# Interface edits in a minibinder against CnrH

The target is the RNA polymerase sigma factor CnrH from Eubacteriales, possibly a single domain of it. The site is mostly helical, with hydrophobic patches set among lysines and arginines.

Target sequence: MKINNDNVVSELHKRNPKALDFIVDIYGGLIKSIVKKTLFNFKNSGSVDECVNDVFLGIWNNIDEFHKDNSFKSWIAAIAKYKAIDYQRKLIKEWNSKNIDGIEIQINDTVDKRILEKETYDELLKLLSKLKPRDKEIFIRRYFNGESTKEIAAKLNVNKEVINNRLSRGRKKLRKIIFSEVKKP

Starting binder, 88 residues: MSLDEKIIEFIREAKEVIERSKIDGGIILVFKLFFDEILDDPDELDMEFYNAAVELFDVFKEYFETQDLEKLKRELKKKLDKLEKLVQ

In silico complex, binder last:
Amino acid sequence: MKINNDNVVSELHKRNPKALDFIVDIYGGLIKSIVKKTLFNFKNSGSVDECVNDVFLGIWNNIDEFHKDNSFKSWIAAIAKYKAIDYQRKLIKEWNSKNIDGIEIQINDTVDKRILEKETYDELLKLLSKLKPRDKEIFIRRYFNGESTKEIAAKLNVNKEVINNRLSRGRKKLRKIIFSEVKKP
Amino acid sequence: MSLDEKIIEFIREAKEVIERSKIDGGIILVFKLFFDEILDDPDELDMEFYNAAVELFDVFKEYFETQDLEKLKRELKKKLDKLEKLVQ
């Protein structure tokens, strides 16, 4: 039986393995890209492949929860993102905790290249020191500790929009500072 | 400003920066923060663009291993050109 965009969901409901093969062929690149993006700070290619395999199993095991009013692409992407965030949190828990500038930060001690990651991390902290202390804390929580904007908002007792606005302003400020240094004649 | 306009503006500024400078950790951070923001919701982006944007970061990973700055600049320009075409 030939699987196509019109029948892939119904054939996946029937647990036809050719439907999963089609999903690997069409959506495998996107799935891997979502996982790689989420796990970028962790130099462990085995975790990427393992997570991608779990995403395909997740699609297979949970197709009955797909609601036809939603985009199938969007549903697959959500599973990929959810699984990758779960892997990120597991990897963060495996790191030794470290207190830097009053913030507890997870440092991976099981990766062969952790010394390079530590030196890059220290350079990044110096750059983040160009932000106000509260904005630096929000950046570290968001991008290094893997906390969601909702979690950060709850911990800091502010609404999520305040966190989003501070992240947006901080990104623009760092871009302006760093890119303006380069544009000098 | 639309998402496409933000992307085009960043790409054009980034090409200028790459041309005029050494690429250091600060510039890599700016790239990472921008693309982490715009790739947060893959539904807003075409799959080909999303995949190409993530591939840009393979260039940085290779640079960390080889320390070949001129190759980094060439590959970044090539990837940024591809991304600009995909948005337009």
């Amino acid at each position: 039986m030939k699987i196509n965009n019109d029948n892939v969901v119904s054939e996946l409901h029937k647990r036809n393995p050719k439907a999963l093969d089609f999903i690997v062929d069409i959506y495998g690149g996107l799935i891997k890209s979502i996982v790689k993006k989420t796990l970028f700070n962790f130099k462990n290619s085995g975790s990427v492949d393992e997570c991608v395999n779990d995403v395909f199993l997740g699609i297979w095991n949970n197709i009955d929860e797909f609601h036809k009013d939603n985009s199938f692409k969007s549903w697959i992407a959500a599973i990929a993102k959810y699984k990758a965030i779960d892997y990120q949190r597991k990897l963060i828990k495996e790191w030794n905790s470290k207190n830097i500038d009053g913030i507890e930060i997870q440092i991976n001690d099981t990766v062969d290249k952790r010394i390079l990651e530590k030196e890059t991390y220290d350079e990044l902290l110096k750059l983040l020191s160009k932000l106000k202390p509260r904005d630096k804390e929000i950046f570290i929580r968001r991008y290094f500790n893997g906390e969601s904007t909702k979690e950060i908002a709850a911990k800091l007792n502010v609404n999520k929009e305040v966190i989003n606005n501070r992240l947006s302003r901080g990104r623009k400020k760092l871009r302006k500072i760093i890119f303006s240094e380069v544009k000098k004649p | 400003m639309s998402l496409d306009e933000k992307i085009i503006e960043f790409i054009r500024e980034a090409k200028e920066v790459i041309e005029r400078s050494k690429i250091d950790g600060g510039i890599i951070l700016v790239f990472k923060l921008f693309f982490d923001e715009i790739l947060d919701d893959p539904d807003e982006l075409d799959m080909e663009f999303y995949n190409a944007a993530v591939e840009l970061f393979d260039v940085f990973k290779e640079y960390f291993e080889t320390q070949d700055l001129e190759k980094l600049k060439r590959e970044l320009k090539k990837k940024l050109d591809k991304l600009e075409k995909l948005v337009q």

All structures and binding changes are computed rather than measured. Each trial modifies the parent, the best design so far, and edits always name binder residues.

## Trial 1: E9D and F57Y

E9 in helix 1 grazes target R175, and F57 in helix 3 rests on target F40. The edits make predicted binding worse. D9 has no lasting contact, while Y57 lies against target K36, K37 and F40. Binder E13 loses its salt bridge to target K183, which may offset the tyrosine's wider reach.

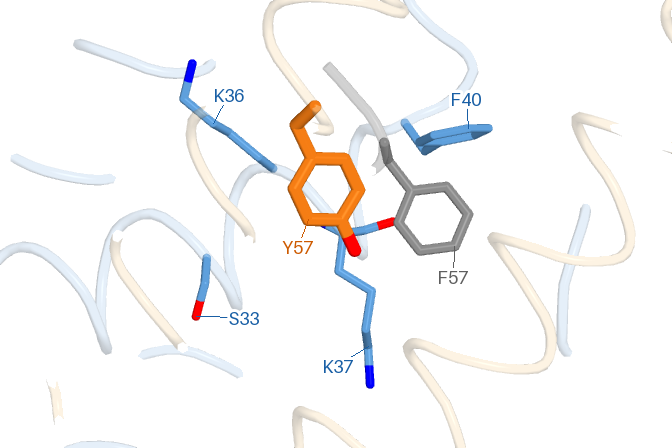
F57Y beside target K36, K37 and F40, with the old side chain gray, the new one orange and target residues blue. Dashes in these pictures mark polar contacts in a single prediction; only those that persist from model to model count as bonds in the text.

## Trial 2: N51T and F57K

In helix 3, N51 hydrogen-bonds to target S33 and F57 touches target F40. With these edits, the prediction is a large impairment. Neither new residue holds a contact, and the binder shifts. Threonine may be too short, and lysine may be repelled by target K36 and K37.

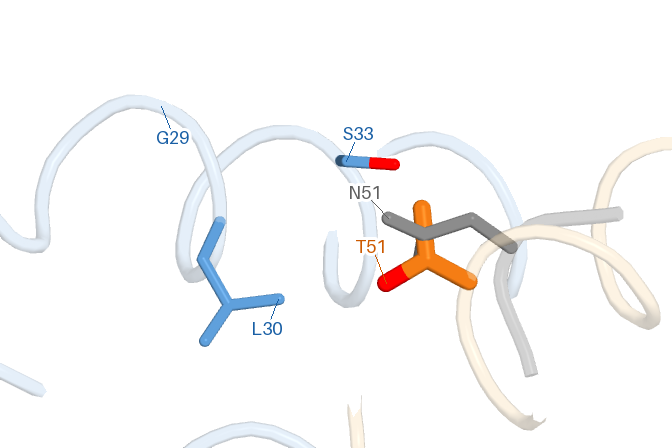
N51T near target G29, L30 and S33.

## Trial 3: E13K and F34D

E13 in helix 1 forms salt bridges with target R175 and K183 and touches F179; F34 in helix 2 brushes target R175. Carrying both edits, the binder is expected to bind far worse than the parent. It cannot be placed reliably, so its contacts are unknown. Charge reversal beside basic residues and loss of a hydrophobic ring are both plausible causes.

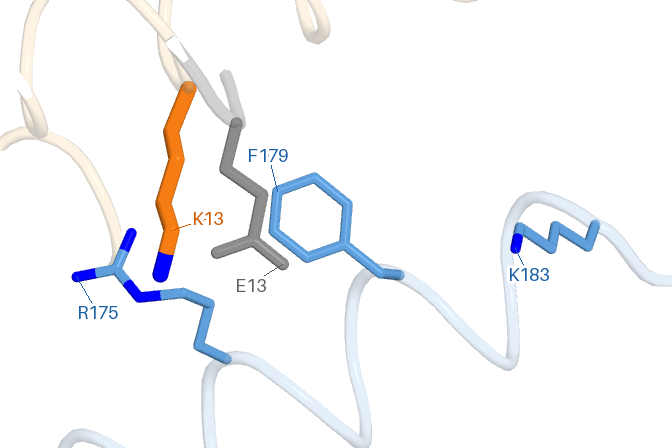
E13K near target R175, F179 and K183.

## Trial 4: F10M and Y50F

F10 in helix 1 lies against target R175 and F179, and Y50 in helix 3 against target L30, S33 and I34. The pair improves modelled binding and is carried forward. The binder repositions, with M10 on target R175 and F50 on target G29 and L30. A flexible methionine and a less polar ring may ease packing, though their effects cannot be separated.

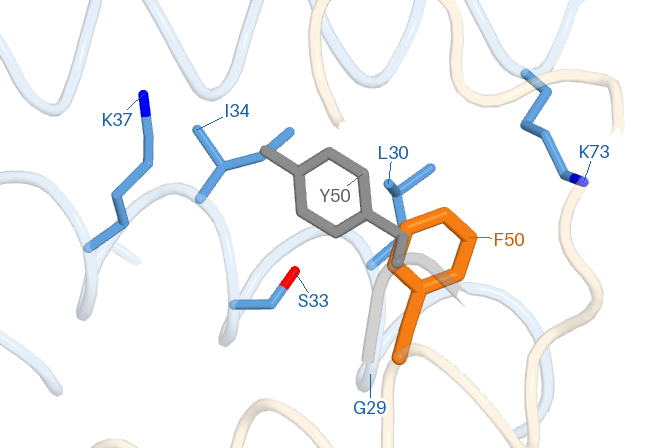
Y50F near target G29, L30, S33 and I34.

## Trial 5: K32Q and P42V

In helix 2, binder K32 hydrogen-bonds to the backbone of target K37 and touches F40, while the P42 backbone bonds to target K73. With these edits, the prediction is an improvement, and both are kept. Q32 hydrogen-bonds to target K37 and still meets F40; V42 retains the backbone bond and adds packing against target L30, K73 and A77. Less charge repulsion or fuller hydrophobic contact could explain the gain.

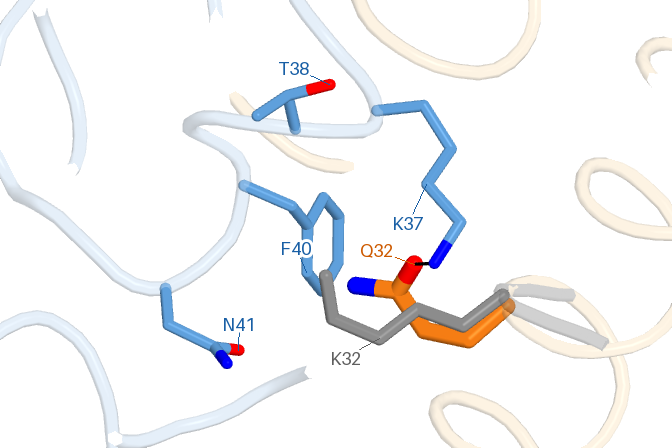
K32Q beside target K37 and F40.

## Trial 6: D24N and Q32A

In helix 2, D24 hydrogen-bonds to target T120 near the like-charged E123, and Q32 engages target K37 and F40. The edited binder is computed to bind far worse than the parent. N24 touches target E123 but gives up T120, and A32 has no stable partner. The lost hydrogen bonds probably outweigh any relief of repulsion.

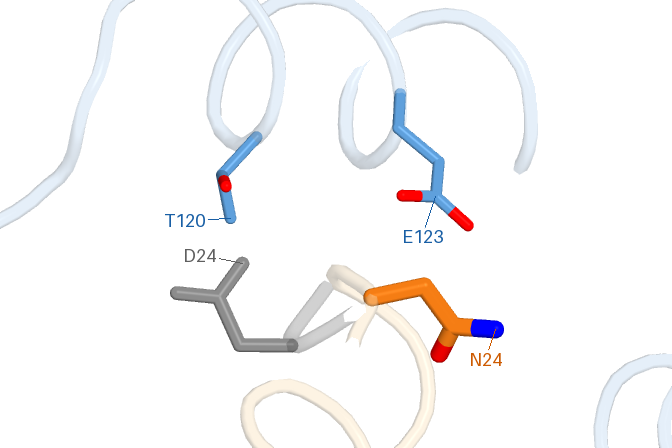
D24N beside target T120 and E123.

## Trial 7: M10Y and V17F

In helix 1, M10 meets target R175, and V17 meets target I178 and V182. The edits weaken predicted binding. Both rings keep those partners, but binder Q32 loses its hydrogen bond to target K37. The added bulk may disturb the fit elsewhere.

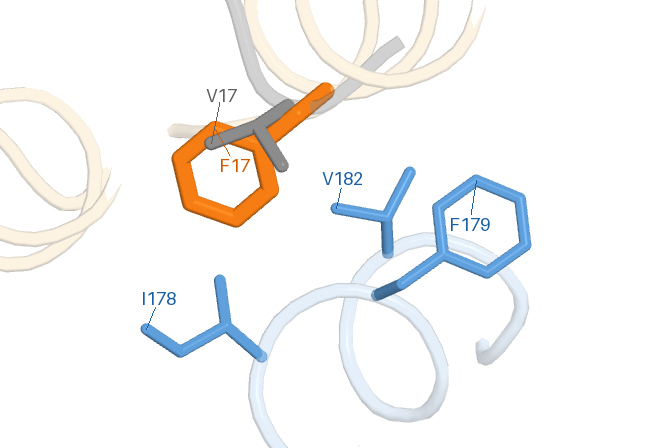
V17F beside target I178, F179 and V182.

## Trial 8: E37D

E37 in helix 2 forms a salt bridge with target R171. When it is shortened to aspartate, the prediction is an improvement, and the edit joins the parent. D37 pairs with both target R171 and R175, suggesting that the shorter side chain places its charge better between the arginines.

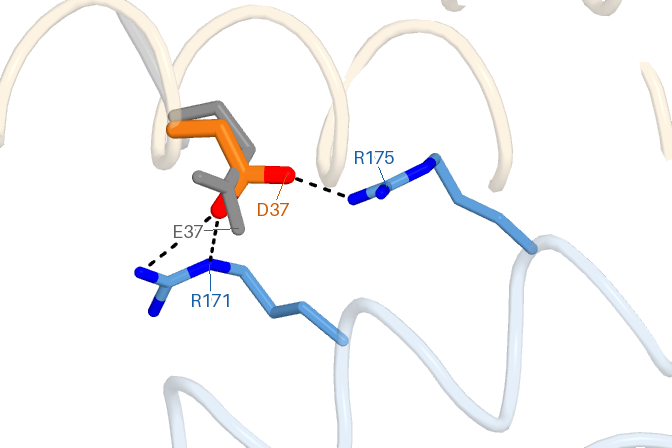
E37D beside target R171 and R175.

## Trial 9: F60L

F60 in helix 3 has no persistent contact with the target. Carrying leucine here, the binder is expected to bind worse than the parent. L60 has no such contact either, so the interface contacts do not explain the result.

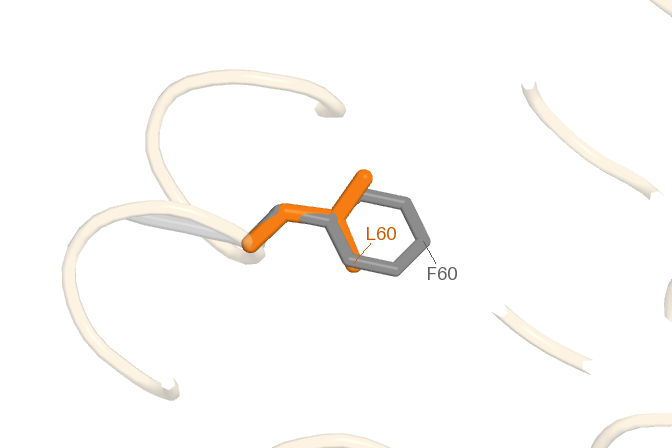
F60L, with no target residue close enough to draw.

## Trial 10: M47Y and D58Q

In helix 3, M47 nestles among target I26, Y27, L30 and K73, and D58 forms a salt bridge with target K36. The edits make modelled binding far worse. Y47 reaches only target I26, and Q58 disengages. A rigid ring may fit this patch poorly, and a neutral amide cannot replace the charge pair.

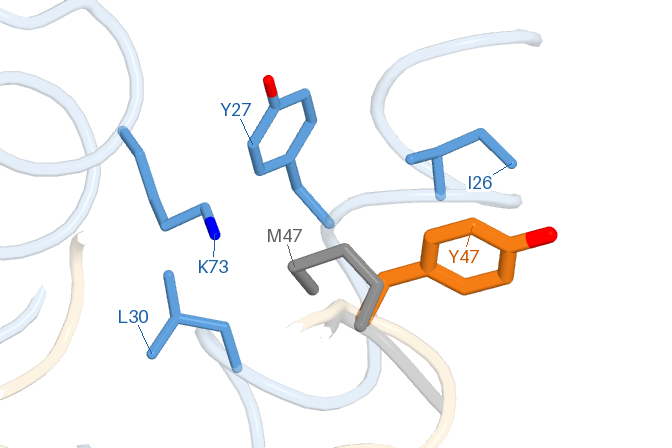
M47Y near target I26, Y27, L30 and K73.

## Trial 11: I23V and V42I

Loop residue I23 touches target E123, and V42 in helix 2 meets target L30, K73 and S74. With these edits, the prediction is an impairment. V23 keeps its partner, while I42 loses target S74. Isoleucine may be too bulky, but these small contact changes give no firm explanation.

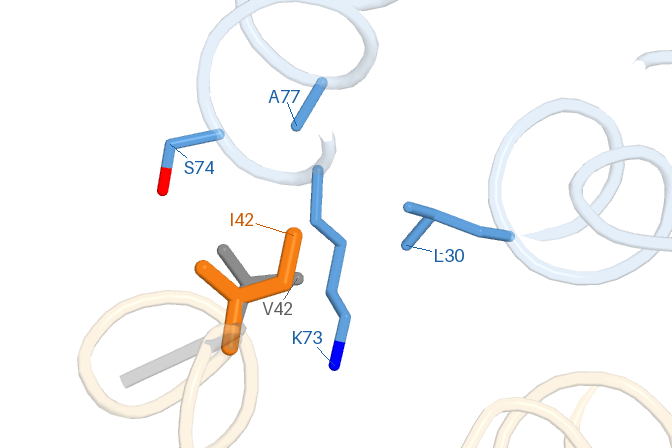
V42I near target L30, K73, S74 and A77.

## Trial 12: F64L

F64 in helix 3 lies against target F40, I115 and L116. Carrying leucine, the binder is about unchanged in predicted binding, and the parent is retained. L64 touches target F40 and N41, suggesting that contact with I115 and L116 is dispensable.

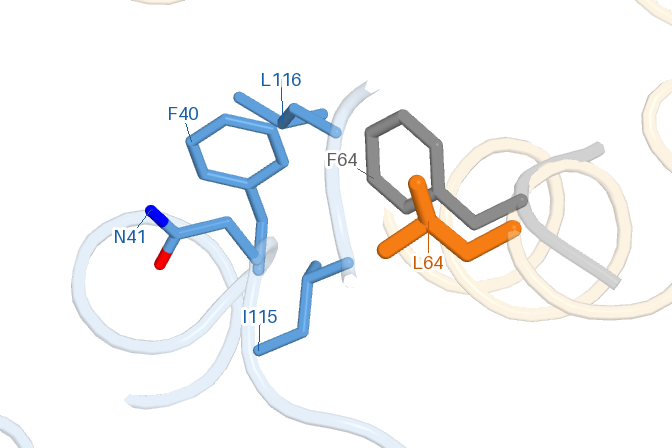
F64L near target F40, N41, I115 and L116.

## Trial 13: L39F and D40G

In helix 2, L39 contacts target I34 and K81, and D40 forms a salt bridge with target R171. The edits greatly weaken computed binding. F39 lies against target S33, I34 and K37, while G40 has no lasting contact. Glycine removes the charge pair and may loosen the helix, and the larger ring may crowd its neighbors.

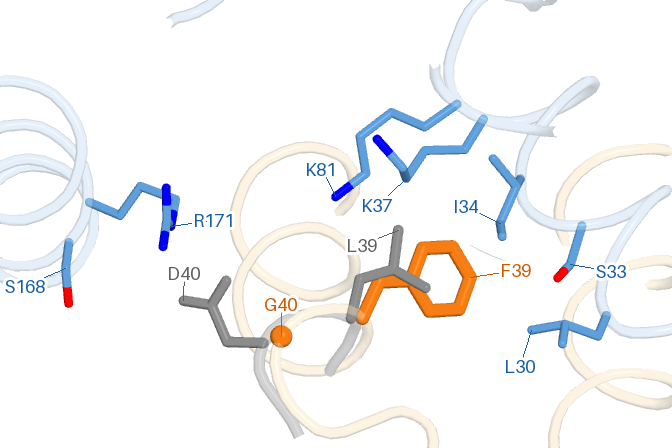
L39F and D40G near target I34, K37, K81 and R171.

## Trial 14: L33M and F64Y

L33 in helix 2 sits against target R171, L174 and R175, and F64 in helix 3 against target F40, I115 and L116. With these edits, the prediction is a large impairment. Both new residues keep the same partners. Binder M10 loses target R175, but the contacts do not account for so large a drop.

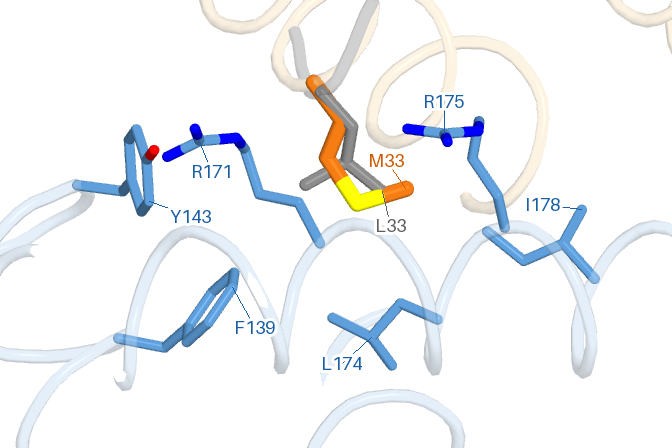
L33M near target R171, L174 and R175.

## Trial 15: D24H and Q32D

In helix 2, D24 hydrogen-bonds to target T120, and Q32 to the side chain and backbone of target K37. The edited binder is expected to bind worse than the parent. H24 makes a backbone hydrogen bond with target E123, and D32 forms a salt bridge with target K37 and touches Y143. These apparently fail to replace the original hydrogen bonds and the packing against target F40.

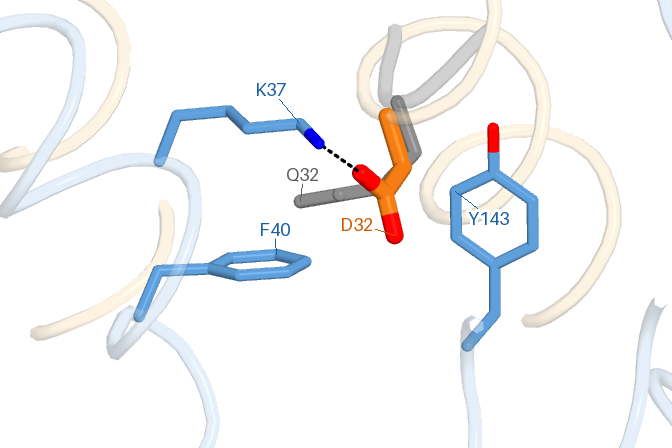
Q32D near target K37, F40 and Y143.

## Trial 16: I23K and F35Y

Loop residue I23 touches target E123, and F35 in helix 2 meets target S33, I34 and K37. The edits strengthen predicted binding and are kept. K23 stays against target E123, while Y35 hydrogen-bonds to target S33 and still touches K37. The new hydroxyl may help, as may a positive charge near the glutamate, although no salt bridge appears.

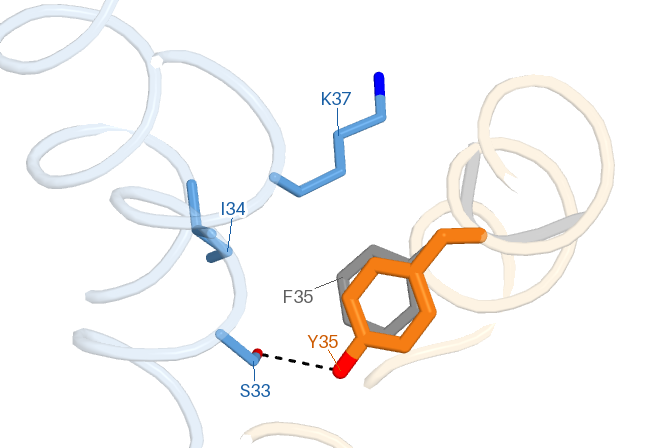
F35Y beside target S33, I34 and K37.

## The resulting design

The best design carries F10M, I23K, K32Q, F35Y, E37D, P42V and Y50F. It is predicted to bind far better than the start, with a confidently modelled interface.

Final sequence: MSLDEKIIEMIREAKEVIERSKKDGGIILVFQLFYDDILDDVDELDMEFFNAAVELFDVFKEYFETQDLEKLKRELKKKLDKLEKLVQ

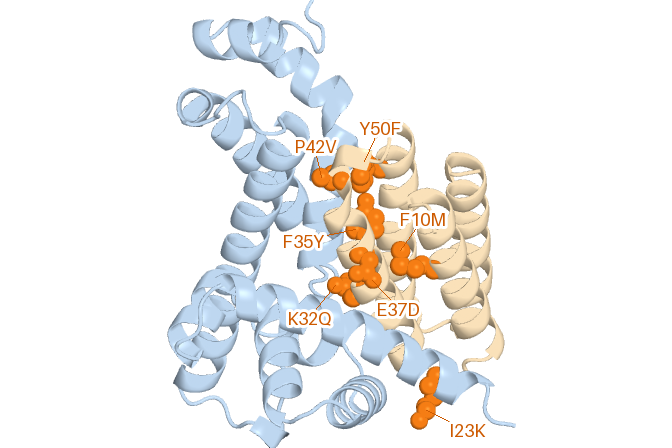
The final complex, with the target pale blue, the binder pale orange and side chains that differ from the start as orange spheres.

## What the target wants from a binder

The predictions favor acidic side chains facing the target's basic residues: binder E13, D37 and D40 at target R171 and R175, and binder D58 at target K36. Only aspartate at position 37 is isolated as a gain; the other gains come from paired edits.

They also favor hydrogen bonds from binder D24, Q32 and Y35 to target T120, K37 and S33, respectively, and lysine at position 23 near target E123. Nonpolar packing comes from binder V42, M47 and F50 around target L30, and from binder M10, V17 and L33 along the target helix spanning R171 to V182. Position 64 tolerates leucine.

The predictions disfavor designs that remove those acids or hydrogen bonds, or that put aromatic rings at positions 17, 39 or 47. Even binder F60, which has no stable target contact, is better left in place.